# Mutating a nanobody against RNF181

The target was the E3 ubiquitin-protein ligase RNF181, isoform X2, from Marmota.

Target sequence: MDLEDLGLVVDWDHHLPPPAAKAVVESLPRTVISGSQAELKCPVCLLEFEEQETVIEMPCHHLFHSNCILPWLSKTNSCPLCRHELPTDDDTYEEHRRDKARKQQQQHRLENLHGAMYT

Starting nanobody, numbered sequentially like the target: EVQLVESGGGLVEAGGSLRLSCVASGLTDYYYLEAWFRQVPGQEREFVSHILGIGIPTYYADSVKGRFTISRDNAKNAMYLQMNELKPDDTAVYYCAAKDLSGNLGRDESDYEFWGQGTQVTVSS

Predicted structure:
């Protein structure tokens, strides 16, 4: 018996990626807005941050209101601005990500070989 | 190429409801911000509401908050604006618009790349 027979295999190429891992979201830095940071905008609501409010920082260093980014991360795992992905708790999706990365590296090698053939 | 097509406009009595639709093609992922704007002749287009491509979160102009609801059906690649408790002041041409967030974070009409043709909403007193 395998996962396909049970209907547990998801075609991630045609699905929204799963939510970011709960522990990862809980560990995201929370910082207090000060100084020139109050001139920055939240990429989701497009409103400027307020002095002294607490915001969430993604590993890509983009800042968000918690009420903007947390609903997004409850549905998928990426930065809405630059598409940087957080880890998920879904092992099949994480395998898909690794496989996609291998395919992209293989494509780069083929493109480099093709170019060398014409030099 | 991104194309946006509005529908659902019409004439309605004050206090009534309408639902606008915007069907998109060419949006290839979930990283577009989609919005409704409206325009009274002789004025600039006014922001009404926006939604991110996965259907959350949403944001509303103060003048429509509590009366209008924006939503998205990703299977149909469609955005909707449910307009309740309509007032004569809501009379306008309504446009759907889209922008890639990686471009800029402005909220004005000049910051949106793609526009529909508009659909007329007329609210009679």
């Amino acid at each position: 018996m395998d996962l396909e027979d049970l209907g547990l295999v998801v075609d991630w190429d045609h699905h929204l990626p799963p939510p970011a891992a709960k522990a990862v979201v809980e560990s995201l830095p929370r910082t207090v807005i000060s100084g020139s940071q109050a001139e920055l905008k939240c990429p989701v609501c497009l409103l400027e941050f307020e002095e002294q409010e607490t915001v969430i920082e993604m590993p890509c260093h983009h800042l968000f209101h918690s009420n903007c980014i947390l609903p997004w991360l409850s549905k998928t795992n990426s930065c809405p601005l630059c598409r940087h992905e957080l880890p998920t708790d879904d092992d099949t999706y994480e395998e898909h990500r690794r496989d996609k990365a291998r395919k992209q590296q293989q494509q780069h090698r083929l493109e480099n070989l093709h170019g060398a053939m014409y030099t | 190429e991104v194309q946006l097509v509005e529908s659902g406009g019409g004439l309605v009595e004050a206090g009534g409801s309408l639902r606008l639709s915007c069907v998109a093609s060419g949006l290839t992922d979930y990283y577009y911000l989609e919005a409704w704007f409206r325009q009274v002749p002789g004025q600039e287009r006014e922001f009404v509401s926006h939604i991110l491509g996965i259907g959350i979160p949403t944001y509303y102009a103060d003048s429509v908050k509590g009366r209008f609801t924006i939503s998205r059906d990703n299977a149909k690649n469609a955005m909707y604006l449910q307009m309740n408790e309509l007032k004569p002041d809501d009379t306008a041409v309504y446009y759907c618009a889209a922008k890639d967030l990686s471009g800029n974070l402005g909220r004005d009409e000049s910051d949106y790349e793609f526009w529909g043709q508009g659909t007329q909403v007329t609210v009679s007193s």

All structures and binding effects described here were computed predictions, not laboratory measurements.

## 1. Positions 31 and 59

The mutations tyrosine 31 to lysine and tyrosine 59 to leucine severely compromised predicted affinity. In the starting binder, Tyr31 lay against the target's Trp72, Ser78, Pro80 and Arg83 and hydrogen-bonded to Ser78, while Tyr59 touched target Leu47. The variant could not be placed reliably, and neither mutation could be blamed alone.

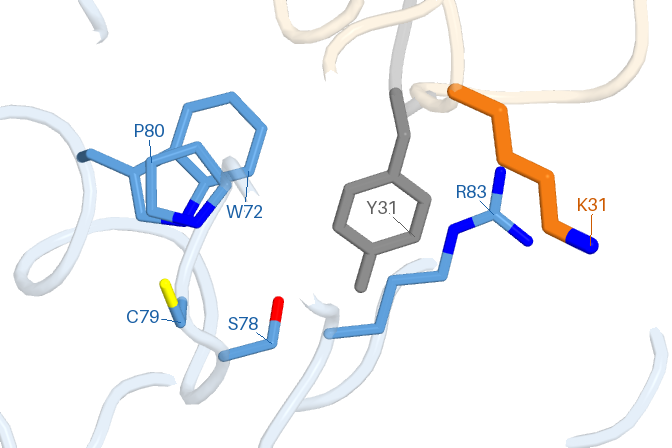
Tyrosine 31 to lysine, overlaid on the earlier pose near target Trp72, Ser78, Pro80 and Arg83, with the old side chain gray, the new one orange and target residues blue. Only one of the repeated predictions is pictured each time, with dashes for its possible hydrogen bonds; only those that persist from model to model count as bonds in the text.

## 2. Position 31

Carrying tyrosine 31 to aspartate, the nanobody was probably a far weaker binder than the working design. Again no trustworthy pose emerged. Aspartate might have complemented target Arg83, but charge apparently could not replace the broad ring and its hydroxyl.

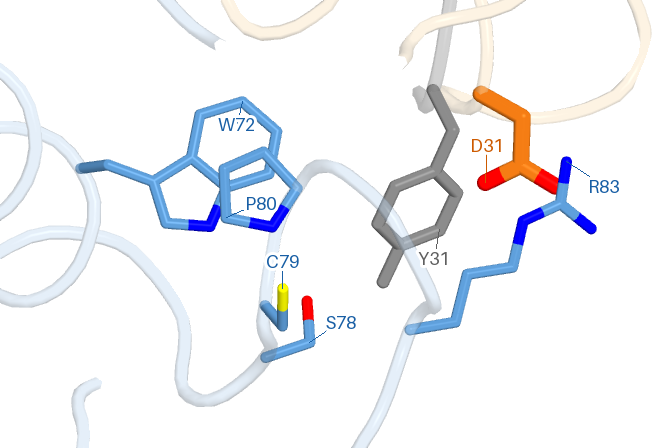
Tyrosine 31 to aspartate, overlaid on the earlier pose near target Trp72, Ser78, Pro80 and Arg83.

## 3. Positions 54 and 103

Given isoleucine 54 to threonine and glycine 103 to leucine, the model expected greatly improved binding. Threonine kept isoleucine's contacts with target Leu16, Trp72 and Lys75, and binder Pro57 gained target Pro71. Position 103 had no steady contact before or after. Threonine may have suited a partly polar site, or leucine may have restrained the CDR3 loop. This variant became the working design.

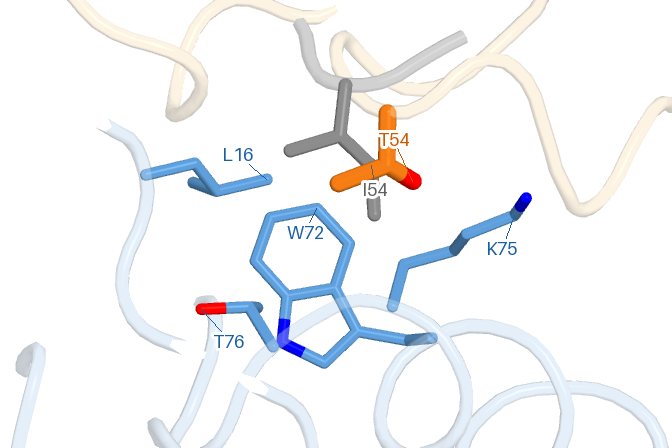
Isoleucine 54 to threonine, beside target Leu16, Trp72 and Lys75.

## 4. Positions 54 and 104

With threonine 54 to isoleucine and asparagine 104 to aspartate, the binder was expected to bind much less tightly. Position 54 still touched target Leu16, Trp72 and Lys75, and position 104 made no lasting contact either way. The result fitted a preference for threonine, although the added negative charge could also have been responsible.

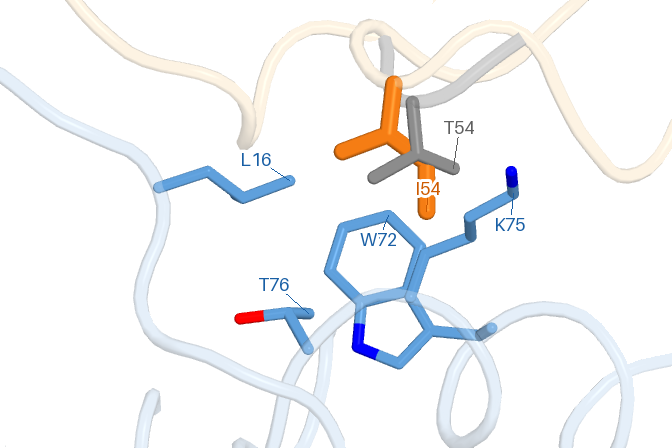
Threonine 54 to isoleucine, beside target Leu16, Trp72 and Lys75.

## 5. Positions 57 and 102

The mutations proline 57 to leucine and serine 102 to alanine sharply reduced predicted affinity. Leucine kept target Val44 but exchanged Cys68 and Pro71 for Trp72. Nearby, binder Thr54 lost target Trp72 and Lys75, and binder Ile56 moved from target Pro71 to Trp72. Position 102 only grazed target Leu81 throughout. The rearrangement suggested that the rigid proline had held CDR2 in shape.

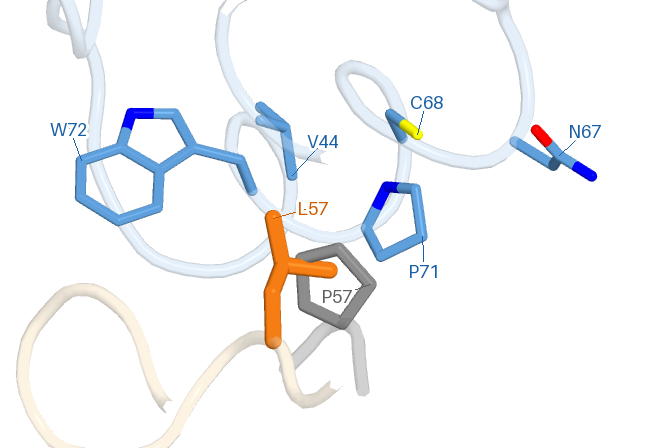
Proline 57 to leucine, among target Val44, Cys68, Pro71 and Trp72.

## 6. Positions 33 and 102

Carrying leucine 33 to methionine and serine 102 to phenylalanine, the nanobody was probably a weaker binder than the working design. Methionine rested on target Leu46 as leucine had, and phenylalanine made fuller contact with target Leu81 than serine. These contacts did not explain the decline.

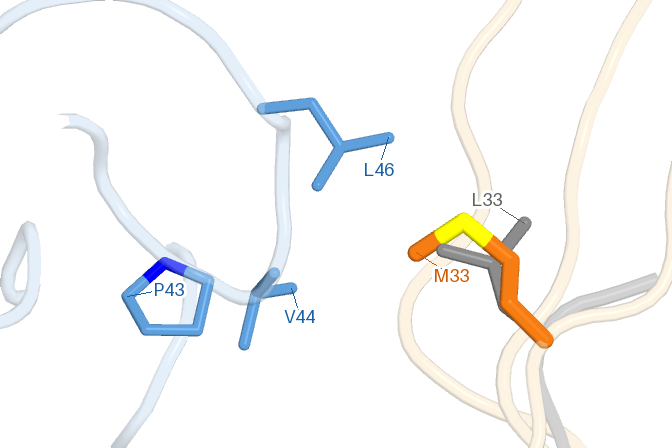
Leucine 33 to methionine, near target Pro43, Val44 and Leu46.

## 7. Positions 29 and 59

Given aspartate 29 to glutamine and tyrosine 59 to histidine, the model expected greatly diminished binding. Neutral glutamine gave up the salt bridge to target Arg83. Tyr59 in the working design covered target Val44, Cys45 and Cys68, whereas the smaller histidine only brushed Cys45. Binder Leu101 also lost target Pro80. Either mutation could have accounted for the drop.

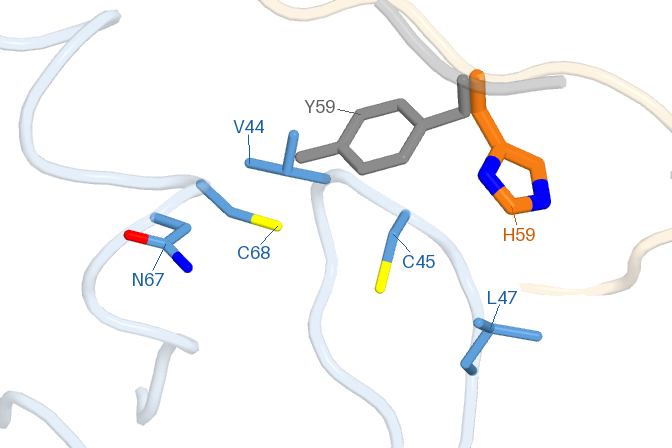
Tyrosine 59 to histidine, near target Val44, Cys45 and Cys68.

## 8. Position 105

With leucine 105 to histidine, the binder was expected to bind more tightly. Leucine had packed against target Pro43 and Leu46, while histidine merely skimmed Lys41 and Leu46. However, binder Leu101 gained target Trp72, and binder Arg107 gained a hydrogen bond to the target's Cys45 backbone. Removing leucine may have let CDR3 settle more favorably. The mutation joined the working design.

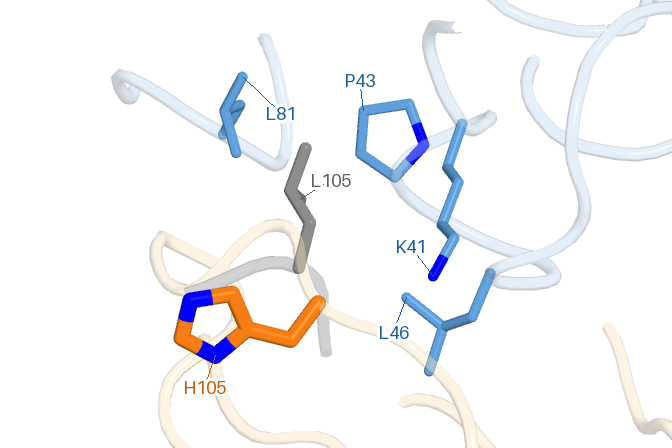
Leucine 105 to histidine, near target Lys41, Pro43 and Leu46.

## 9. Positions 52 and 107

The mutations leucine 52 to isoleucine and arginine 107 to lysine cut predicted affinity steeply. Position 52 stayed on target Val44 and Trp72. Lysine abandoned arginine's contacts with target Cys45, Leu46 and Leu47, reaching Leu40 and forming a salt bridge with Glu39. Binder Asp100 paired with target Arg83, and binder Asn104 engaged target Pro43 and Leu46, but these gains apparently did not compensate.

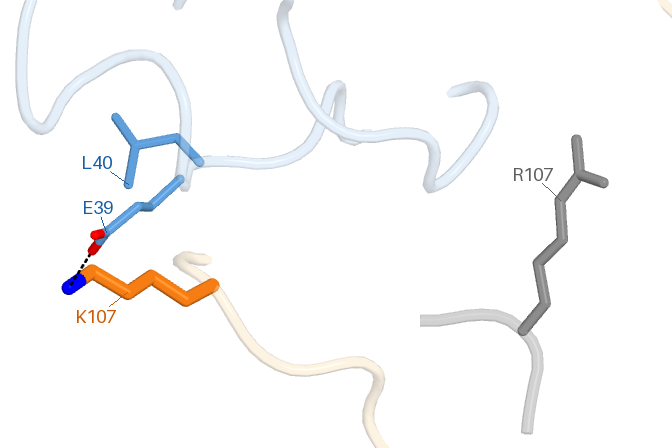
Arginine 107 to lysine, near target Glu39 and Leu40, with the old binder overlaid on the new pose.

## 10. Position 107

Carrying arginine 107 to phenylalanine, the nanobody was probably a much weaker binder than the working design. The ring lay against target Pro43, Leu46 and Leu81, but left Leu47 and could not donate a hydrogen bond to the Cys45 backbone. Hydrophobic contact alone seemed insufficient here.

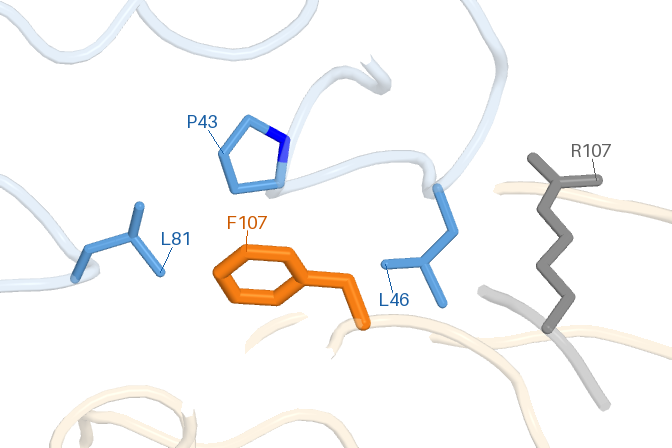
Arginine 107 to phenylalanine, near target Pro43, Leu46 and Leu81, with the old binder overlaid on the new pose.

## 11. Positions 52 and 56

Given leucine 52 to phenylalanine and isoleucine 56 to phenylalanine, the model expected drastically diminished binding. Binder Leu52 had fitted against target Val44 and Trp72, and binder Ile56 against target Pro71 and Lys75. The variant's placement was uncertain, perhaps because one or both rings crowded this surface.

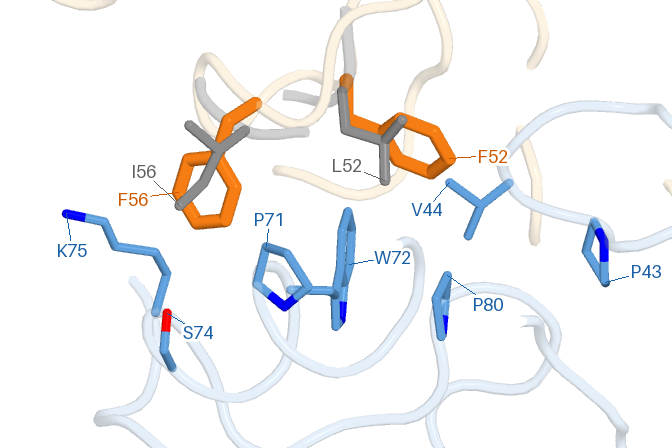
Leucine 52 and isoleucine 56 to phenylalanine, near target Val44, Pro71, Trp72 and Lys75.

## 12. Position 107

With arginine 107 to leucine, the binder was expected to bind far less tightly. Leucine met target Lys41 and Pro43 instead of Cys45, Leu46 and Leu47. Binder Ser102 gained a hydrogen bond to target Arg83, but binder Leu101 lost target Trp72. Arginine's reach and hydrogen-bonding tip again appeared important.

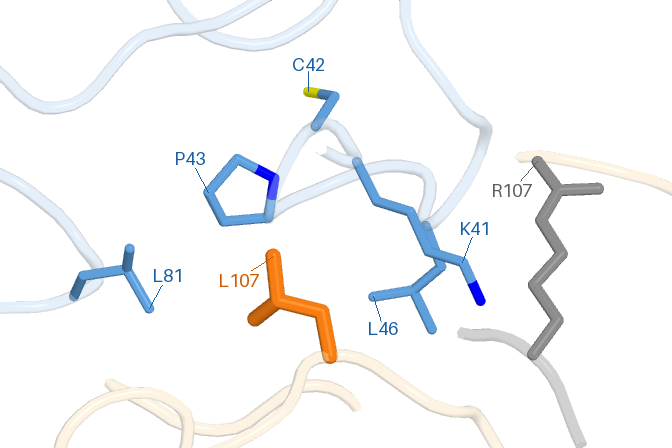
Arginine 107 to leucine, near target Lys41, Pro43 and Leu46, with the old binder overlaid on the new pose.

## 13. Positions 101 and 105

The mutations leucine 101 to phenylalanine and histidine 105 to serine boosted predicted affinity. Phenylalanine retained target Trp72 and Pro80 and added Leu81, while serine, like histidine, only grazed target Lys41 and Leu46. The larger ring plausibly filled this hydrophobic patch better, though its effect was not isolated. Both mutations entered the working design.

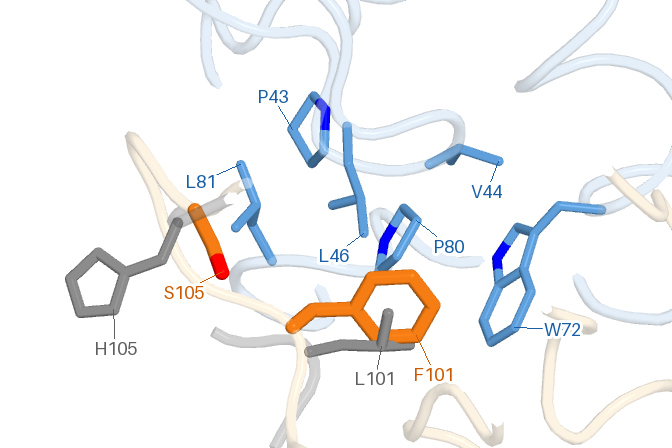
Leucine 101 to phenylalanine and histidine 105 to serine, near target Leu46, Trp72, Pro80 and Leu81.

## 14. Positions 56 and 101

Carrying isoleucine 56 to tryptophan and phenylalanine 101 to isoleucine, the nanobody was probably a far weaker binder than the working design. Tryptophan kept target Lys75 but lost Pro71. Isoleucine 101 kept target Trp72 and Pro80 but traded Leu81 for Pro43. Both sites remained hydrophobic, so shape was the likelier problem.

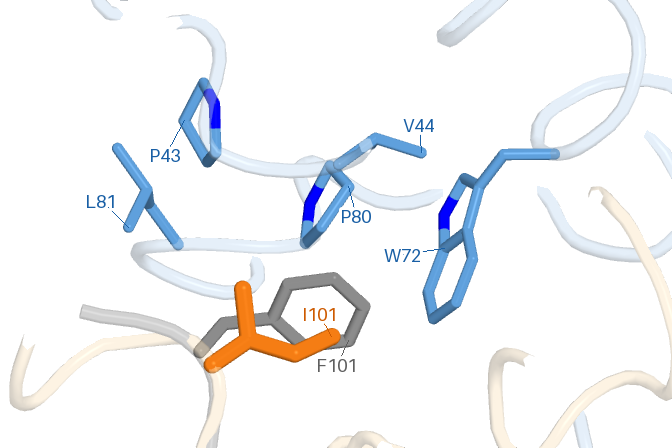
Phenylalanine 101 to isoleucine, among target Pro43, Trp72, Pro80 and Leu81.

## 15. Positions 30 and 105

Given tyrosine 30 to phenylalanine and serine 105 to arginine, the model expected markedly diminished binding. Position 30 remained on target Leu16. Arginine 105 hydrogen-bonded through its backbone to target Lys41, and binder Phe101 gained target Val44. The contacts offered no clear explanation, though a positive charge near that lysine may have been unfavorable.

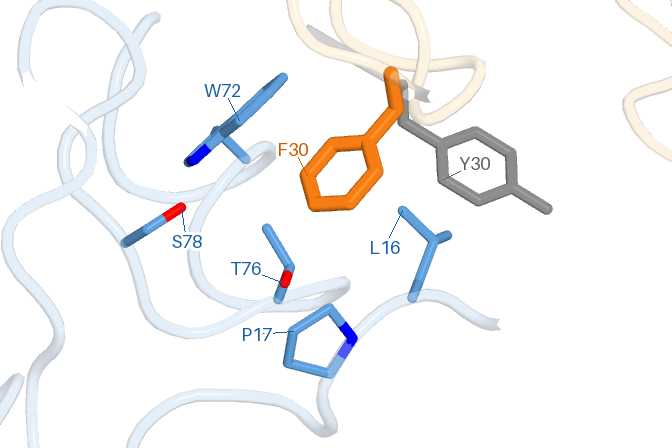
Tyrosine 30 to phenylalanine, near target Leu16, Pro17 and Trp72.

## 16. Positions 31 and 99

With tyrosine 31 to valine and lysine 99 to glutamate, the binder was expected to bind much less tightly. No dependable pose was found. Valine lacked the ring and hydroxyl that had engaged target Trp72, Ser78, Pro80 and Arg83. Binder Lys99 had only brushed target Leu46, but reversing its charge could also have contributed.

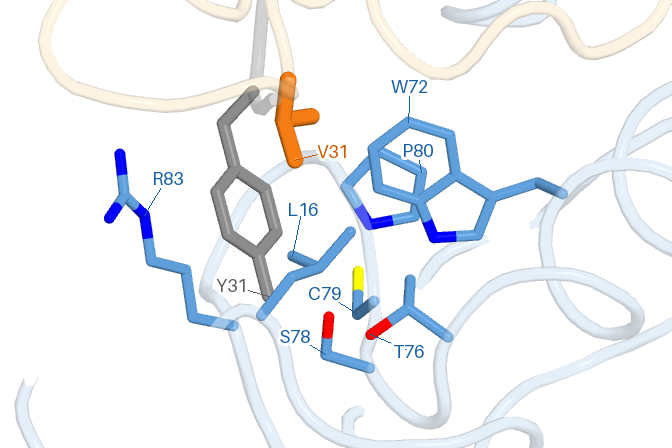
Tyrosine 31 to valine, overlaid on the earlier pose near target Trp72, Ser78, Pro80 and Arg83.

## 17. Position 107

The arginine 107 to proline mutation heavily compromised predicted affinity. Proline kept target Leu46 but lost Leu47 and the hydrogen bond to Cys45. Every replacement at this position had lost that bond, which suggested that it helped anchor CDR3.

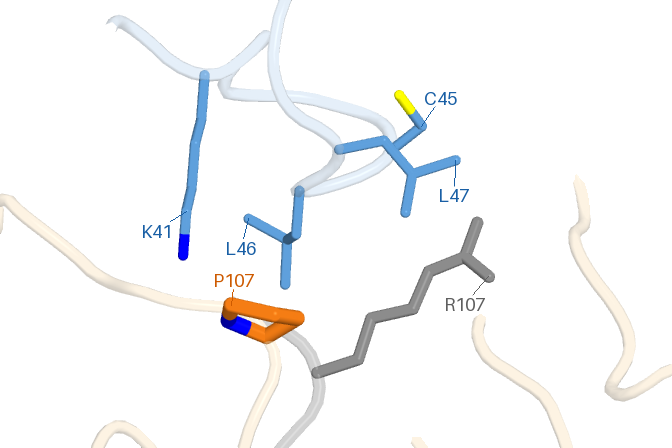
Arginine 107 to proline, near target Cys45, Leu46 and Leu47.

## 18. Positions 33 and 101

Carrying leucine 33 to tyrosine and phenylalanine 101 to isoleucine, the nanobody was probably a weaker binder than the working design. Tyrosine kept target Leu46 and added both packing and a hydrogen bond to Pro43's backbone. Isoleucine still reached target Trp72, Pro80 and Leu81. The contacts left the loss unexplained, although isoleucine may have covered less surface than phenylalanine.

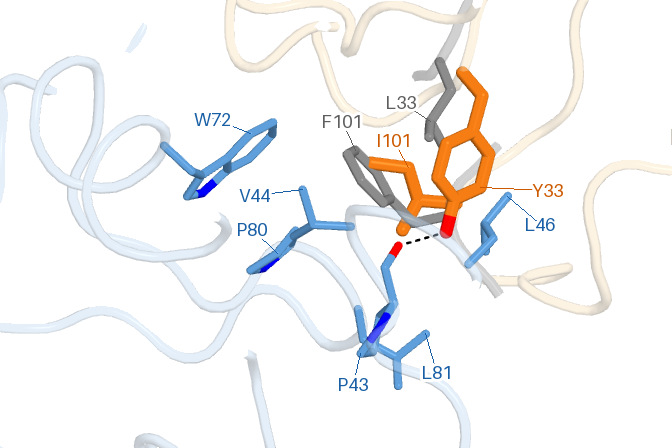
Leucine 33 to tyrosine and phenylalanine 101 to isoleucine, near target Pro43, Leu46, Trp72, Pro80 and Leu81.

## The final design and the target's preferences

Variant 13 was the best overall, with a confidently modelled interface and far stronger predicted binding than the start. It carried Thr54, Phe101, Leu103 and Ser105.

Final sequence: EVQLVESGGGLVEAGGSLRLSCVASGLTDYYYLEAWFRQVPGQEREFVSHILGTGIPTYYADSVKGRFTISRDNAKNAMYLQMNELKPDDTAVYYCAAKDFSLNSGRDESDYEFWGQGTQVTVSS

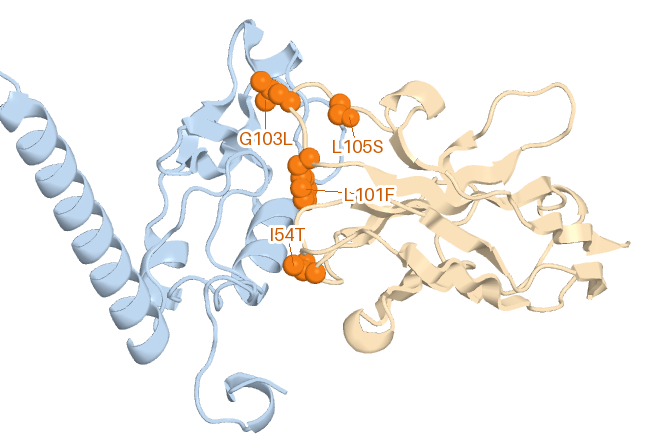
The final complex, with the target pale blue, the binder pale orange and side chains that differ from the start as orange spheres.

The predictions favored tyrosine at binder position 31, spanning target Trp72, Ser78, Pro80 and Arg83, and arginine at binder position 107, bonding to the target's Cys45 backbone beside Leu46 and Leu47. Each preference was supported by single mutations. So was replacing binder Leu105, where polar histidine helped and serine was later carried forward.

Paired mutations gave more tentative guidance. In CDR2, they favored aliphatic Leu52 and Ile56, small polar Thr54, rigid Pro57 and aromatic Tyr59 over the target surface formed by Val44, Cys45, Cys68, Pro71, Trp72 and Lys75. Elsewhere they favored acidic Asp29 opposite target Arg83, Leu33 on target Leu46, and aromatic Phe101 against target Trp72, Pro80 and Leu81, which binder Leu103 also touched in the final model.

The predictions argued against replacing binder Tyr31 or Arg107 and, less firmly, against large rings at positions 52 and 56 or arginine at 105. Extra contacts often accompanied weaker predicted binding, so preserving the anchors appeared to matter more than adding to them.